Scientist: How does our starting nanobody sit on its target, a MerR HTH family regulatory protein from Parafilimonas?

Target: MENKNLVPAMVCCEHYKIELSFIHSLEQYGFIKTVRVDADEFLEEDELQTLEKFIRMHYELDINMQGIEAINFLLERVQNMKNEIAHLRSRLNVYETKSFHDNL

Starting nanobody: QVQLQESGGGLVQPGGSLRLSCAASGSISSIYTMGWYRQAPGKQRELVAAITSGGLSGYADSVKGRFTISRDNAKNTVYLQMNSLKPEDTAVYYCTAIYRGEKELYWGQGTQVTVSS

Co-folded model of the target and the binder:
Amino acid sequence: MENKNLVPAMVCCEHYKIELSFIHSLEQYGFIKTVRVDADEFLEEDELQTLEKFIRMHYELDINMQGIEAINFLLERVQNMKNEIAHLRSRLNVYETKSFHDNL
Amino acid sequence: QVQLQESGGGLVQPGGSLRLSCAASGSISSIYTMGWYRQAPGKQRELVAAITSGGLSGYADSVKGRFTISRDNAKNTVYLQMNSLKPEDTAVYYCTAIYRGEKELYWGQGTQVTVSS
């Protein structure tokens, strides 16, 4: 199992110019995971892309946590539809390849 | 085996400055995050400043603008420049490290900083 590098939450707050309360809100909603080491909070390095997404929604687009929740729900639906399209395209490619061979 | 050696603590008057150093030995190239904690008598340890191997740093609100953390990755050494010291900065300061891929803090033995007239 791969272990991920840990970045202190205070470093994330300084780098992104965000409040720690925002990270706590994201964690409460289940949108991001934190790791508690001793008495302090850390984020895994691979969570930073996810954090950046929510930062844009909240700080750049002025979307509150309820709006972020709704958007996250819709984004999950879009991802599910993308996966279904990929599966259907894969199945169609099999049929098109098969049809090509059959016409010969 | 990781060992962290702090230096630079001491007694200083209010408004004075100190520079703490912490050198890591052992698996030097593997350290991802280094930082400083402090513990005043009767209080819980608190993270004061931290820095990643990539140079991202952060500070507790109580020390912002007064303390500066820096890191020499070639030497696996972290420094804490403490300016405008106040009596409430009096504490034992601990150097810490987190290795790449680990979720455990490694601790130094601590160095006393006392800010008093």
């Amino acid at each position: 199992m791969e272990n991920k590098n840990l970045v202190p939450a205070m470093v994330c707050c300084e780098h992104y110019k965000i409040e720690l309360s925002f990270i706590h809100s994201l964690e409460q909603y289940g949108f991001i995971k934190t790791v508690r080491v001793d008495a302090d909070e850390f984020l895994e390095e691979d969570e930073l892309q996810t954090l950046e997404k929510f930062i844009r929604m909240h700080y750049e687009l002025d979307i509150n946590m309820q709006g972020i929740e709704a958007i996250n729900f819709l984004l999950e639906r879009v991802q599910n539809m993308k996966n279904e399209i990929a599966h259907l395209r894969s199945r169609l490619n099999v049929y098109e390849t098969k049809s090509f061979h059959d016409n010969l | 085996q990781v060992q962290l050696q702090e230096s630079g603590g001491g007694l200083v008057q209010p408004g004075g400055s100190l520079r703490l150093s912490c050198a890591a030995s052992g698996s030097i190239s593997s350290i991802y995050t280094m930082g400083w904690y402090r513990q005043a008598p009767g209080k819980q340890r608190e993270l004061v400043a931290a820095i990643t191997s990539g140079g991202l740093s952060g500070y507790a609100d109580s020390v912002k603008g007064r303390f500066t953390i820096s890191r020499d990755n070639a030497k696996n050494t972290v420094y804490l420049q403490m300016n405008s010291l106040k009596p409430e900065d009096t504490a034992v300061y601990y150097c810490t490290a987190i290795y790449r891929g680990e979720k455990e803090l490694y601790w130094g033995q601590g160095t006393q900083v006392t800010v008093s007239s």

Colleague: Every structure and binding effect here is computed, not measured. Numbering runs sequentially along each chain, not by an antibody scheme.

The binder's CDR1 residues Tyr32 and Thr33 lie along target residues Asn5 to Pro8. In CDR3, Gly101 hydrogen-bonds to the target's N-terminal loop, while Ile98, Lys103 and Leu105 meet the target's strands. CDR2 reaches target Pro8 and His15, and framework residues contact target Met10, Glu14 and Asp40.

Scientist: Is the binder's Glu102→Pro variant going to bind worse?

Colleague: Yes, it is predicted to. This CDR3 position hardly meets the target with either side chain. Despite some new contacts nearby, binder Gly101 loses its hydrogen bond to target Asn5, and binder Tyr32 comes off target Leu6 and Val7. Proline's constrained backbone may reshape the loop.

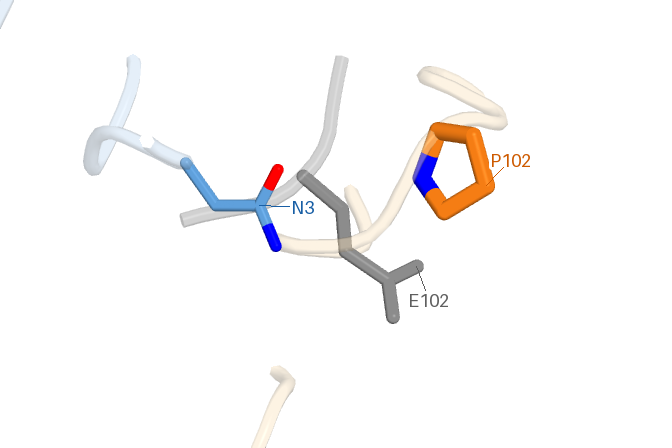
Glu102→Pro near target Asn3, with the old binder laid onto the new pose, the old side chain gray, the new orange and target residues blue. Throughout, dashed lines are the polar contacts of just the one model drawn; some don't hold up in repeat predictions, and the text doesn't count them.

Scientist: What is your verdict on Ile98→Asp + Lys103→Arg: help, hindrance or neither?

Colleague: A predicted hindrance. Binder residue 98 trades packing against target Phe42 for contact with target Leu6, including a backbone hydrogen bond. Arg103 reaches target Val35 but gives up lysine's Leu6 contact and Glu44 salt bridge. Either mutation could be responsible.

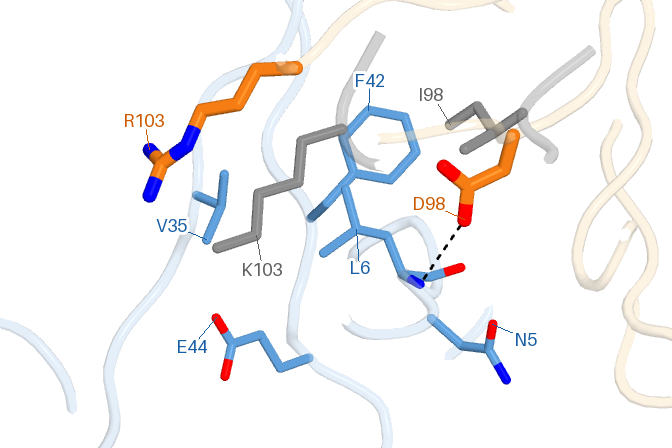
Ile98→Asp + Lys103→Arg with target Leu6, Val35, Phe42 and Glu44.

Scientist: Which direction does binding move with Ala50→Tyr?

Colleague: Sharply downward, in the prediction. Ala50 in CDR2 rests against target Pro8, and the variant has no reliable bound position. A space that suits a methyl group probably cannot hold a ring.

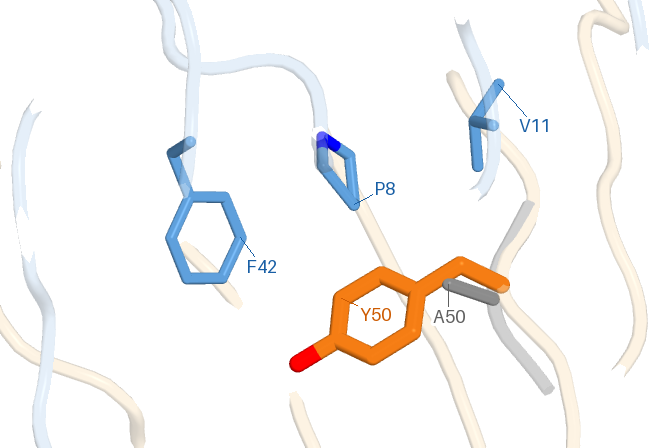
Ala50→Tyr with target Pro8, Val11 and Phe42.

Scientist: Tell me whether Tyr59→Phe is favourable or unfavourable.

Colleague: Neither; the prediction looks neutral. Both rings only graze target Met10, so the hydroxyl seems to contribute little. The starting design remains the current lead.

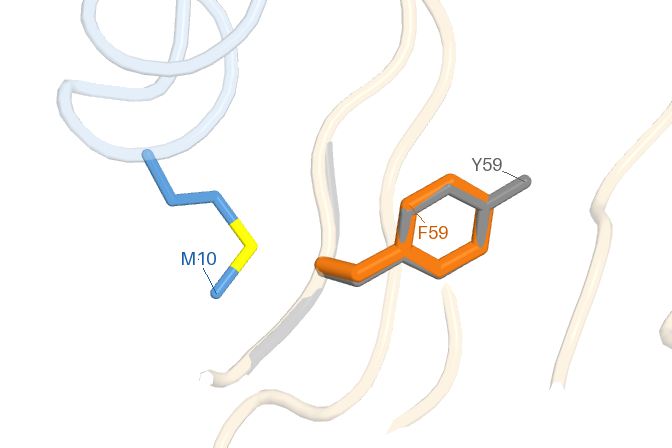
Tyr59→Phe with target Met10.

Scientist: Hypothetically, would Gly58→Glu make binding worse or better?

Colleague: Far worse, as modelled. Gly58 in CDR2 lies just within reach of the target's helical Met10, Val11 and Glu14. With glutamate, no convincing complex emerges. Crowding could explain that, perhaps with repulsion from Glu14.

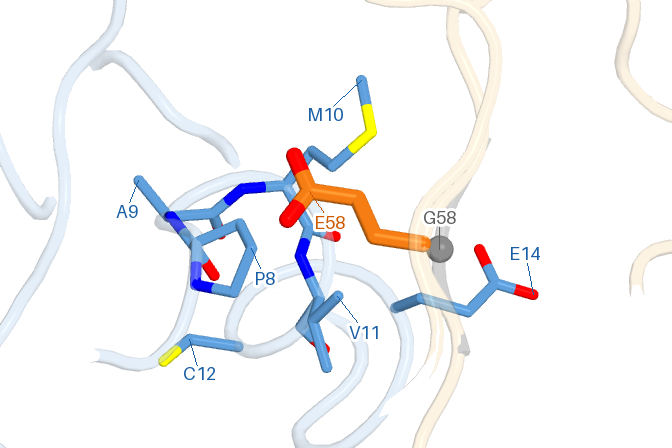
Gly58→Glu laid onto the earlier design's pose, near target Met10, Val11 and Glu14.

Scientist: Is Gly58→Ser + Leu105→Phe going to bind worse?

Colleague: Yes, far worse by prediction, and its placement is uncertain. Serine adds a small side chain beside the target helix, while phenylalanine enlarges the residue resting on target Val37. Either might disturb the fit.

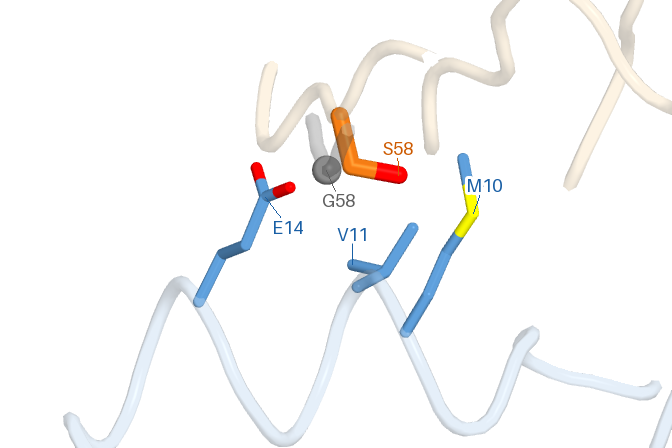
Gly58→Ser with target Met10, Val11 and Glu14.

Scientist: Could you give me your verdict on Lys103→Tyr?

Colleague: A predicted help, and it becomes the current lead. Lysine offers packing against target Leu6 and a salt bridge to Glu44. Tyrosine keeps Leu6, adds packing against target Asn3, Lys4, Val35 and Glu44, and hydrogen-bonds to Glu44 and the Lys4 backbone. A broad ring with a polar tip appears to suit this partly hydrophobic, partly polar patch.

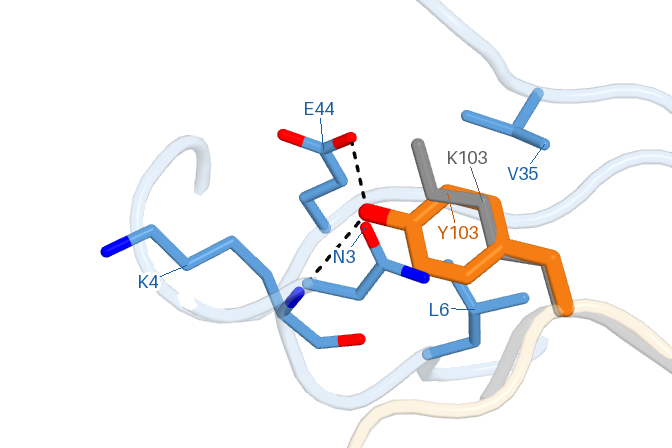
Lys103→Tyr with target Asn3, Lys4, Leu6, Val35 and Glu44.

Scientist: Is Tyr32→Phe favourable or unfavourable on that background?

Colleague: Neither; computed binding is about the same, so tyrosine stays. Phenylalanine loses the hydrogen bond to target Glu45 but still lies against Asn5, Leu6, Val7 and Glu45. The ring apparently does most of the work.

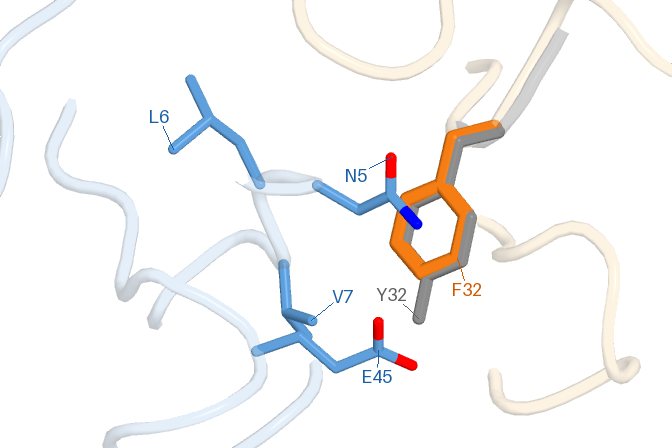
Tyr32→Phe with target Asn5, Leu6, Val7 and Glu45.

Scientist: Would Gly101→Leu + Leu105→Trp make binding worse or better?

Colleague: Much worse is the expectation, with no dependable bound arrangement. In the current lead, Gly101's backbone bonds to target Asn3 and Asn5, and Leu105 touches target Val37 and Asp38. Leucine may disfavour a turn that glycine permits, or tryptophan may be too bulky.

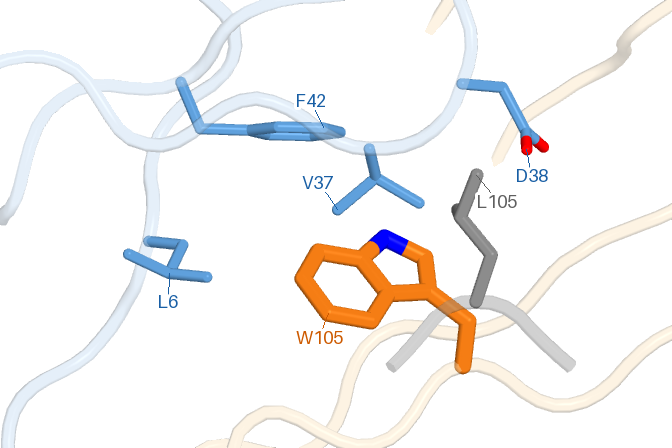
Leu105→Trp with target Leu6, Val37, Asp38 and Phe42.

Scientist: Which way does binding move with Gly101→Gln + Leu105→Tyr?

Colleague: Steeply downward, as computed. Gln101 touches target Asn3 but lacks glycine's backbone hydrogen bonds. Tyr105 keeps target Val37 and exchanges Asp38 for Phe42. The lost bonds are a plausible cause, though the mutations cannot be separated.

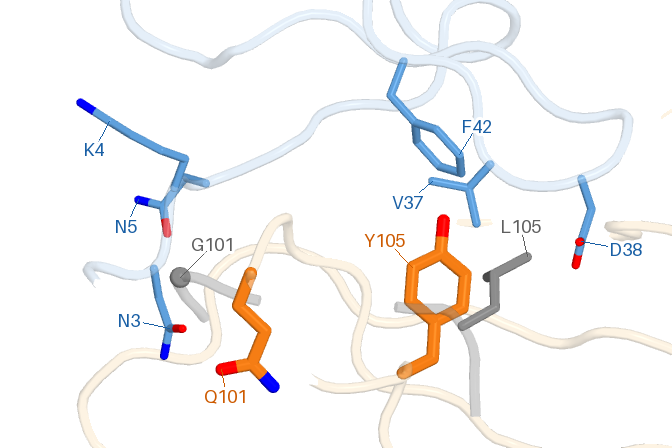
Gly101→Gln + Leu105→Tyr with target Asn3, Asn5, Val37, Asp38 and Phe42.

Scientist: Is Tyr103→Leu going to bind worse?

Colleague: Yes, it is expected to. Leucine keeps contact with target Lys4 and Leu6 but loses Asn3, Val35 and Glu44, along with tyrosine's hydrogen bonds. Hydrophobicity alone seems insufficient here.

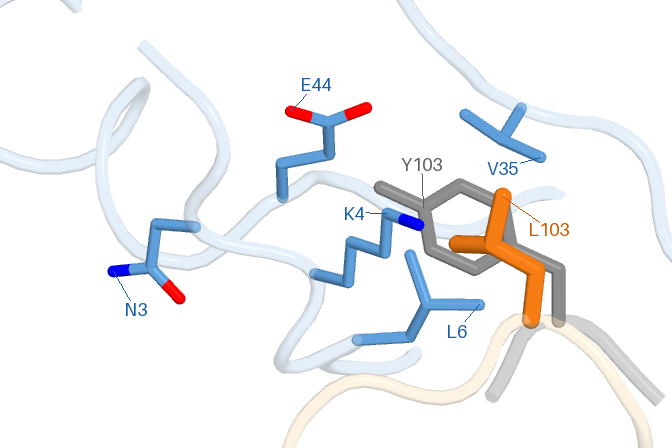
Tyr103→Leu with target Asn3, Lys4, Leu6, Val35 and Glu44.

Scientist: And Tyr103→Ser: help, hindrance or neither?

Colleague: A hindrance, as modelled. Serine merely brushes target Leu6 and Val37, and tyrosine's network disappears. Taken with leucine, this suggests the position needs reach and packing surface as well as a polar group.

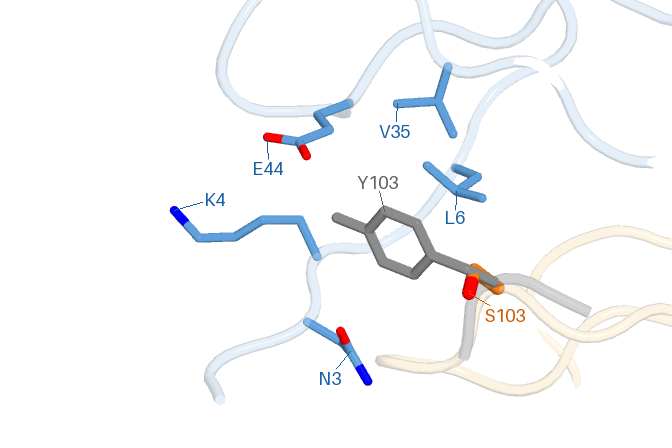
Tyr103→Ser with target Asn3, Lys4, Leu6, Val35 and Glu44.

Scientist: Where does binding go with Ile98→Val + Gly101→Thr?

Colleague: Downward, by prediction. Val98 retains target Phe42 and adds Leu6, but Thr101 loses the backbone bonds to target Asn3 and Asn5. Binder Tyr103 also sheds contacts, including its bond to the target's Lys4 backbone. CDR3 may shift, though neither mutation can be singled out.

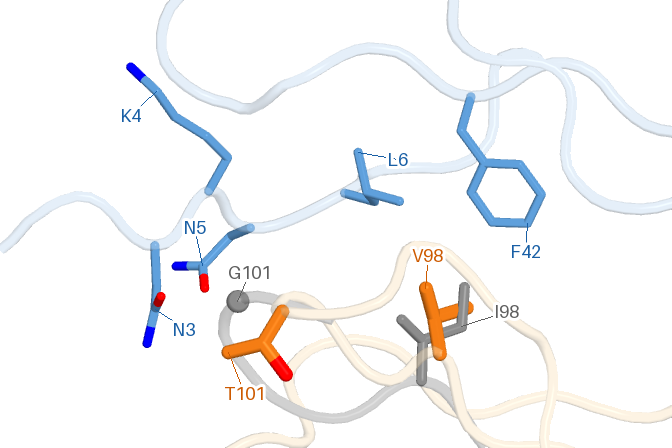
Ile98→Val + Gly101→Thr with target Asn3, Lys4, Asn5, Leu6 and Phe42.

Scientist: Is Gly58→Phe + Leu105→His favourable or unfavourable?

Colleague: Strongly unfavourable in the prediction, with no trustworthy complex to inspect. Phenylalanine might crowd the target helix around Met10 and Val11, but histidine also replaces leucine against target Val37 and Asp38, so the cause stays open.

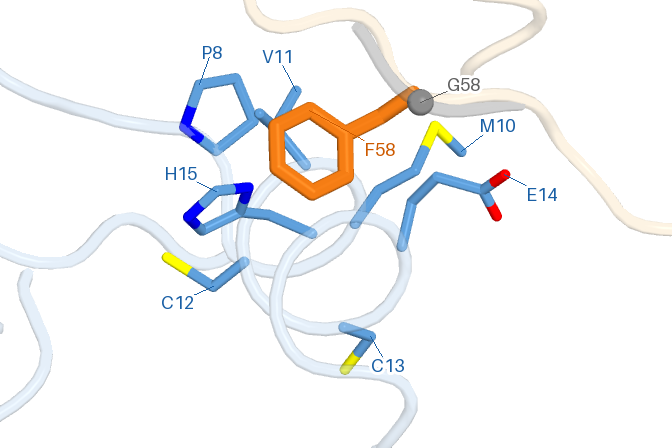
Gly58→Phe laid onto the earlier design's pose, near target Met10, Val11 and Glu14.

Scientist: Hypothetically, would Thr52→Ile + Leu105→Asn make binding worse or better?

Colleague: Better, as predicted, and both join Tyr103 in the current lead. In CDR2, Thr52 only skims target Val7 and Val11, whereas isoleucine makes a hydrophobic contact with Val7. Asn105 keeps target Val37 and hydrogen-bonds to Asp38, whose carboxylate is a natural partner for an amide. Binder Ala50 also gains target Met10, and binder Trp107 gains Asp38. The benefit could come from either mutation or both.

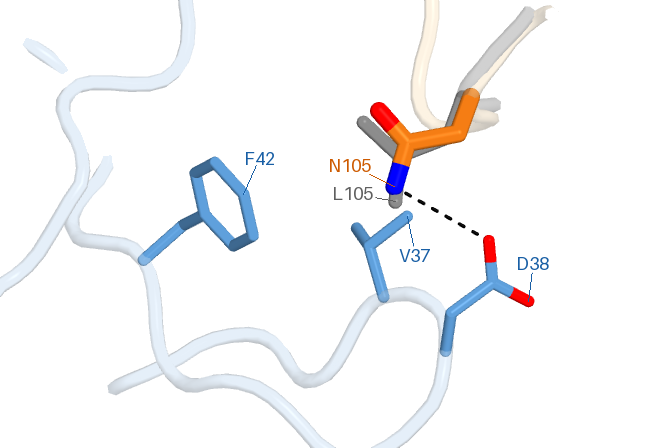
Leu105→Asn with target Val37, Asp38 and Phe42.

Scientist: Is Tyr32→Asp going to bind worse than that?

Colleague: Yes, far worse as computed, and the binder cannot be placed with confidence. Aspartate removes the ring covering target Asn5, Leu6 and Val7, and would put a negative charge near target Glu45. Both effects could contribute.

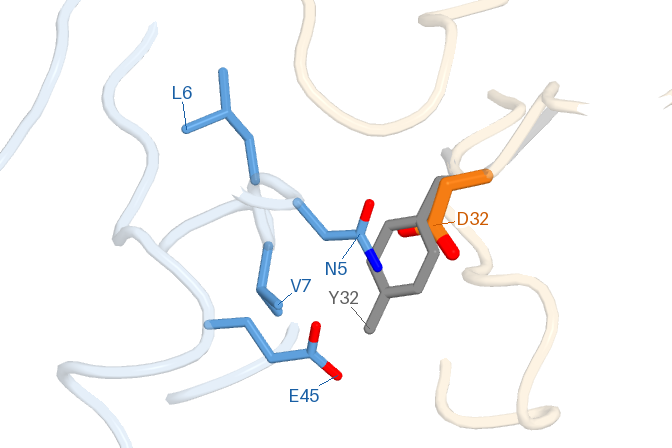
Tyr32→Asp with target Asn5, Leu6, Val7 and Glu45.

Scientist: What is your verdict on Tyr32→Phe in the current lead?

Colleague: Neither help nor hindrance, by prediction, so tyrosine stays. The hydrogen bond to target Glu45 gives way to packing, while contacts with Asn5, Leu6 and Val7 persist. Again, the ring seems to matter more than its hydroxyl.

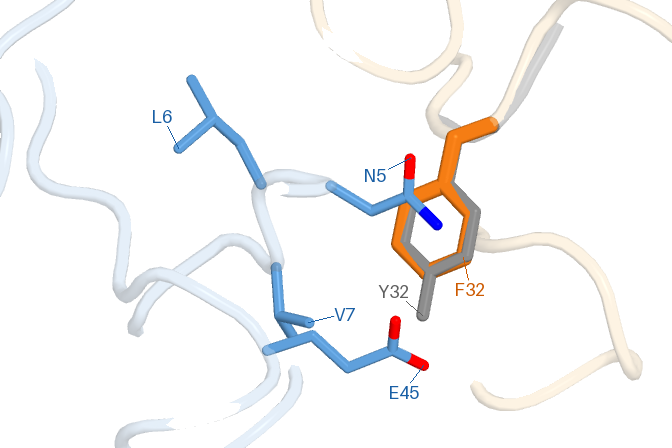
Tyr32→Phe with target Asn5, Leu6, Val7 and Glu45.

Scientist: Which design comes out best overall?

Colleague: The one carrying Thr52→Ile + Lys103→Tyr + Leu105→Asn. It is predicted to bind far better than the start, with moderate confidence in its modelled interface.

Final design: QVQLQESGGGLVQPGGSLRLSCAASGSISSIYTMGWYRQAPGKQRELVAAIISGGLSGYADSVKGRFTISRDNAKNTVYLQMNSLKPEDTAVYYCTAIYRGEYENYWGQGTQVTVSS

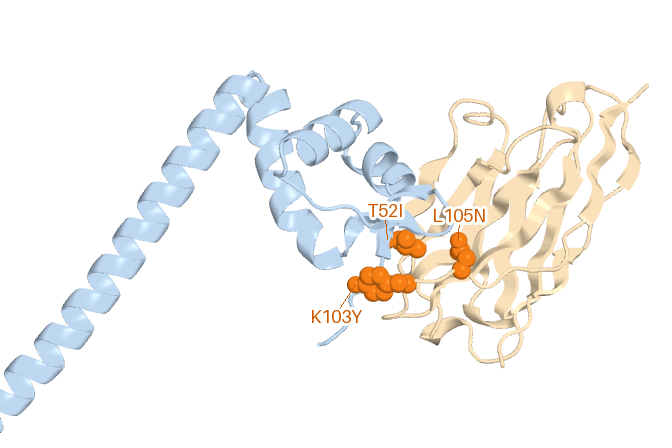
The whole final complex, with the target pale blue, the binder pale orange and side chains that differ from the start as orange spheres.

Scientist: So what does this target want from a binder?

Colleague: The predictions favour aromatic residues around the target's N-terminal loop and strand: tyrosine or phenylalanine at binder position 32, and tyrosine at 103, combining packing with hydrogen bonds. They also favour hydrophobic Ile52 against target Val7 together with polar Asn105 at target Asp38, supported only as a pair.

They favour keeping binder Ala50 and Gly58 small. Gly101 looks worth preserving for its backbone bonds, and a hydrophobic residue at 98 for target Phe42, though neither position is changed alone. Binder Thr33, Tyr37 and Lys64 keep their polar contacts with target Leu6, Asp40 and Glu14 respectively, but their importance is untested.

The predictions argue against aspartate at binder position 32, proline at 102, and leucine or serine at 103. Rings at 105 also warrant caution, although each appears only alongside the loss of a glycine.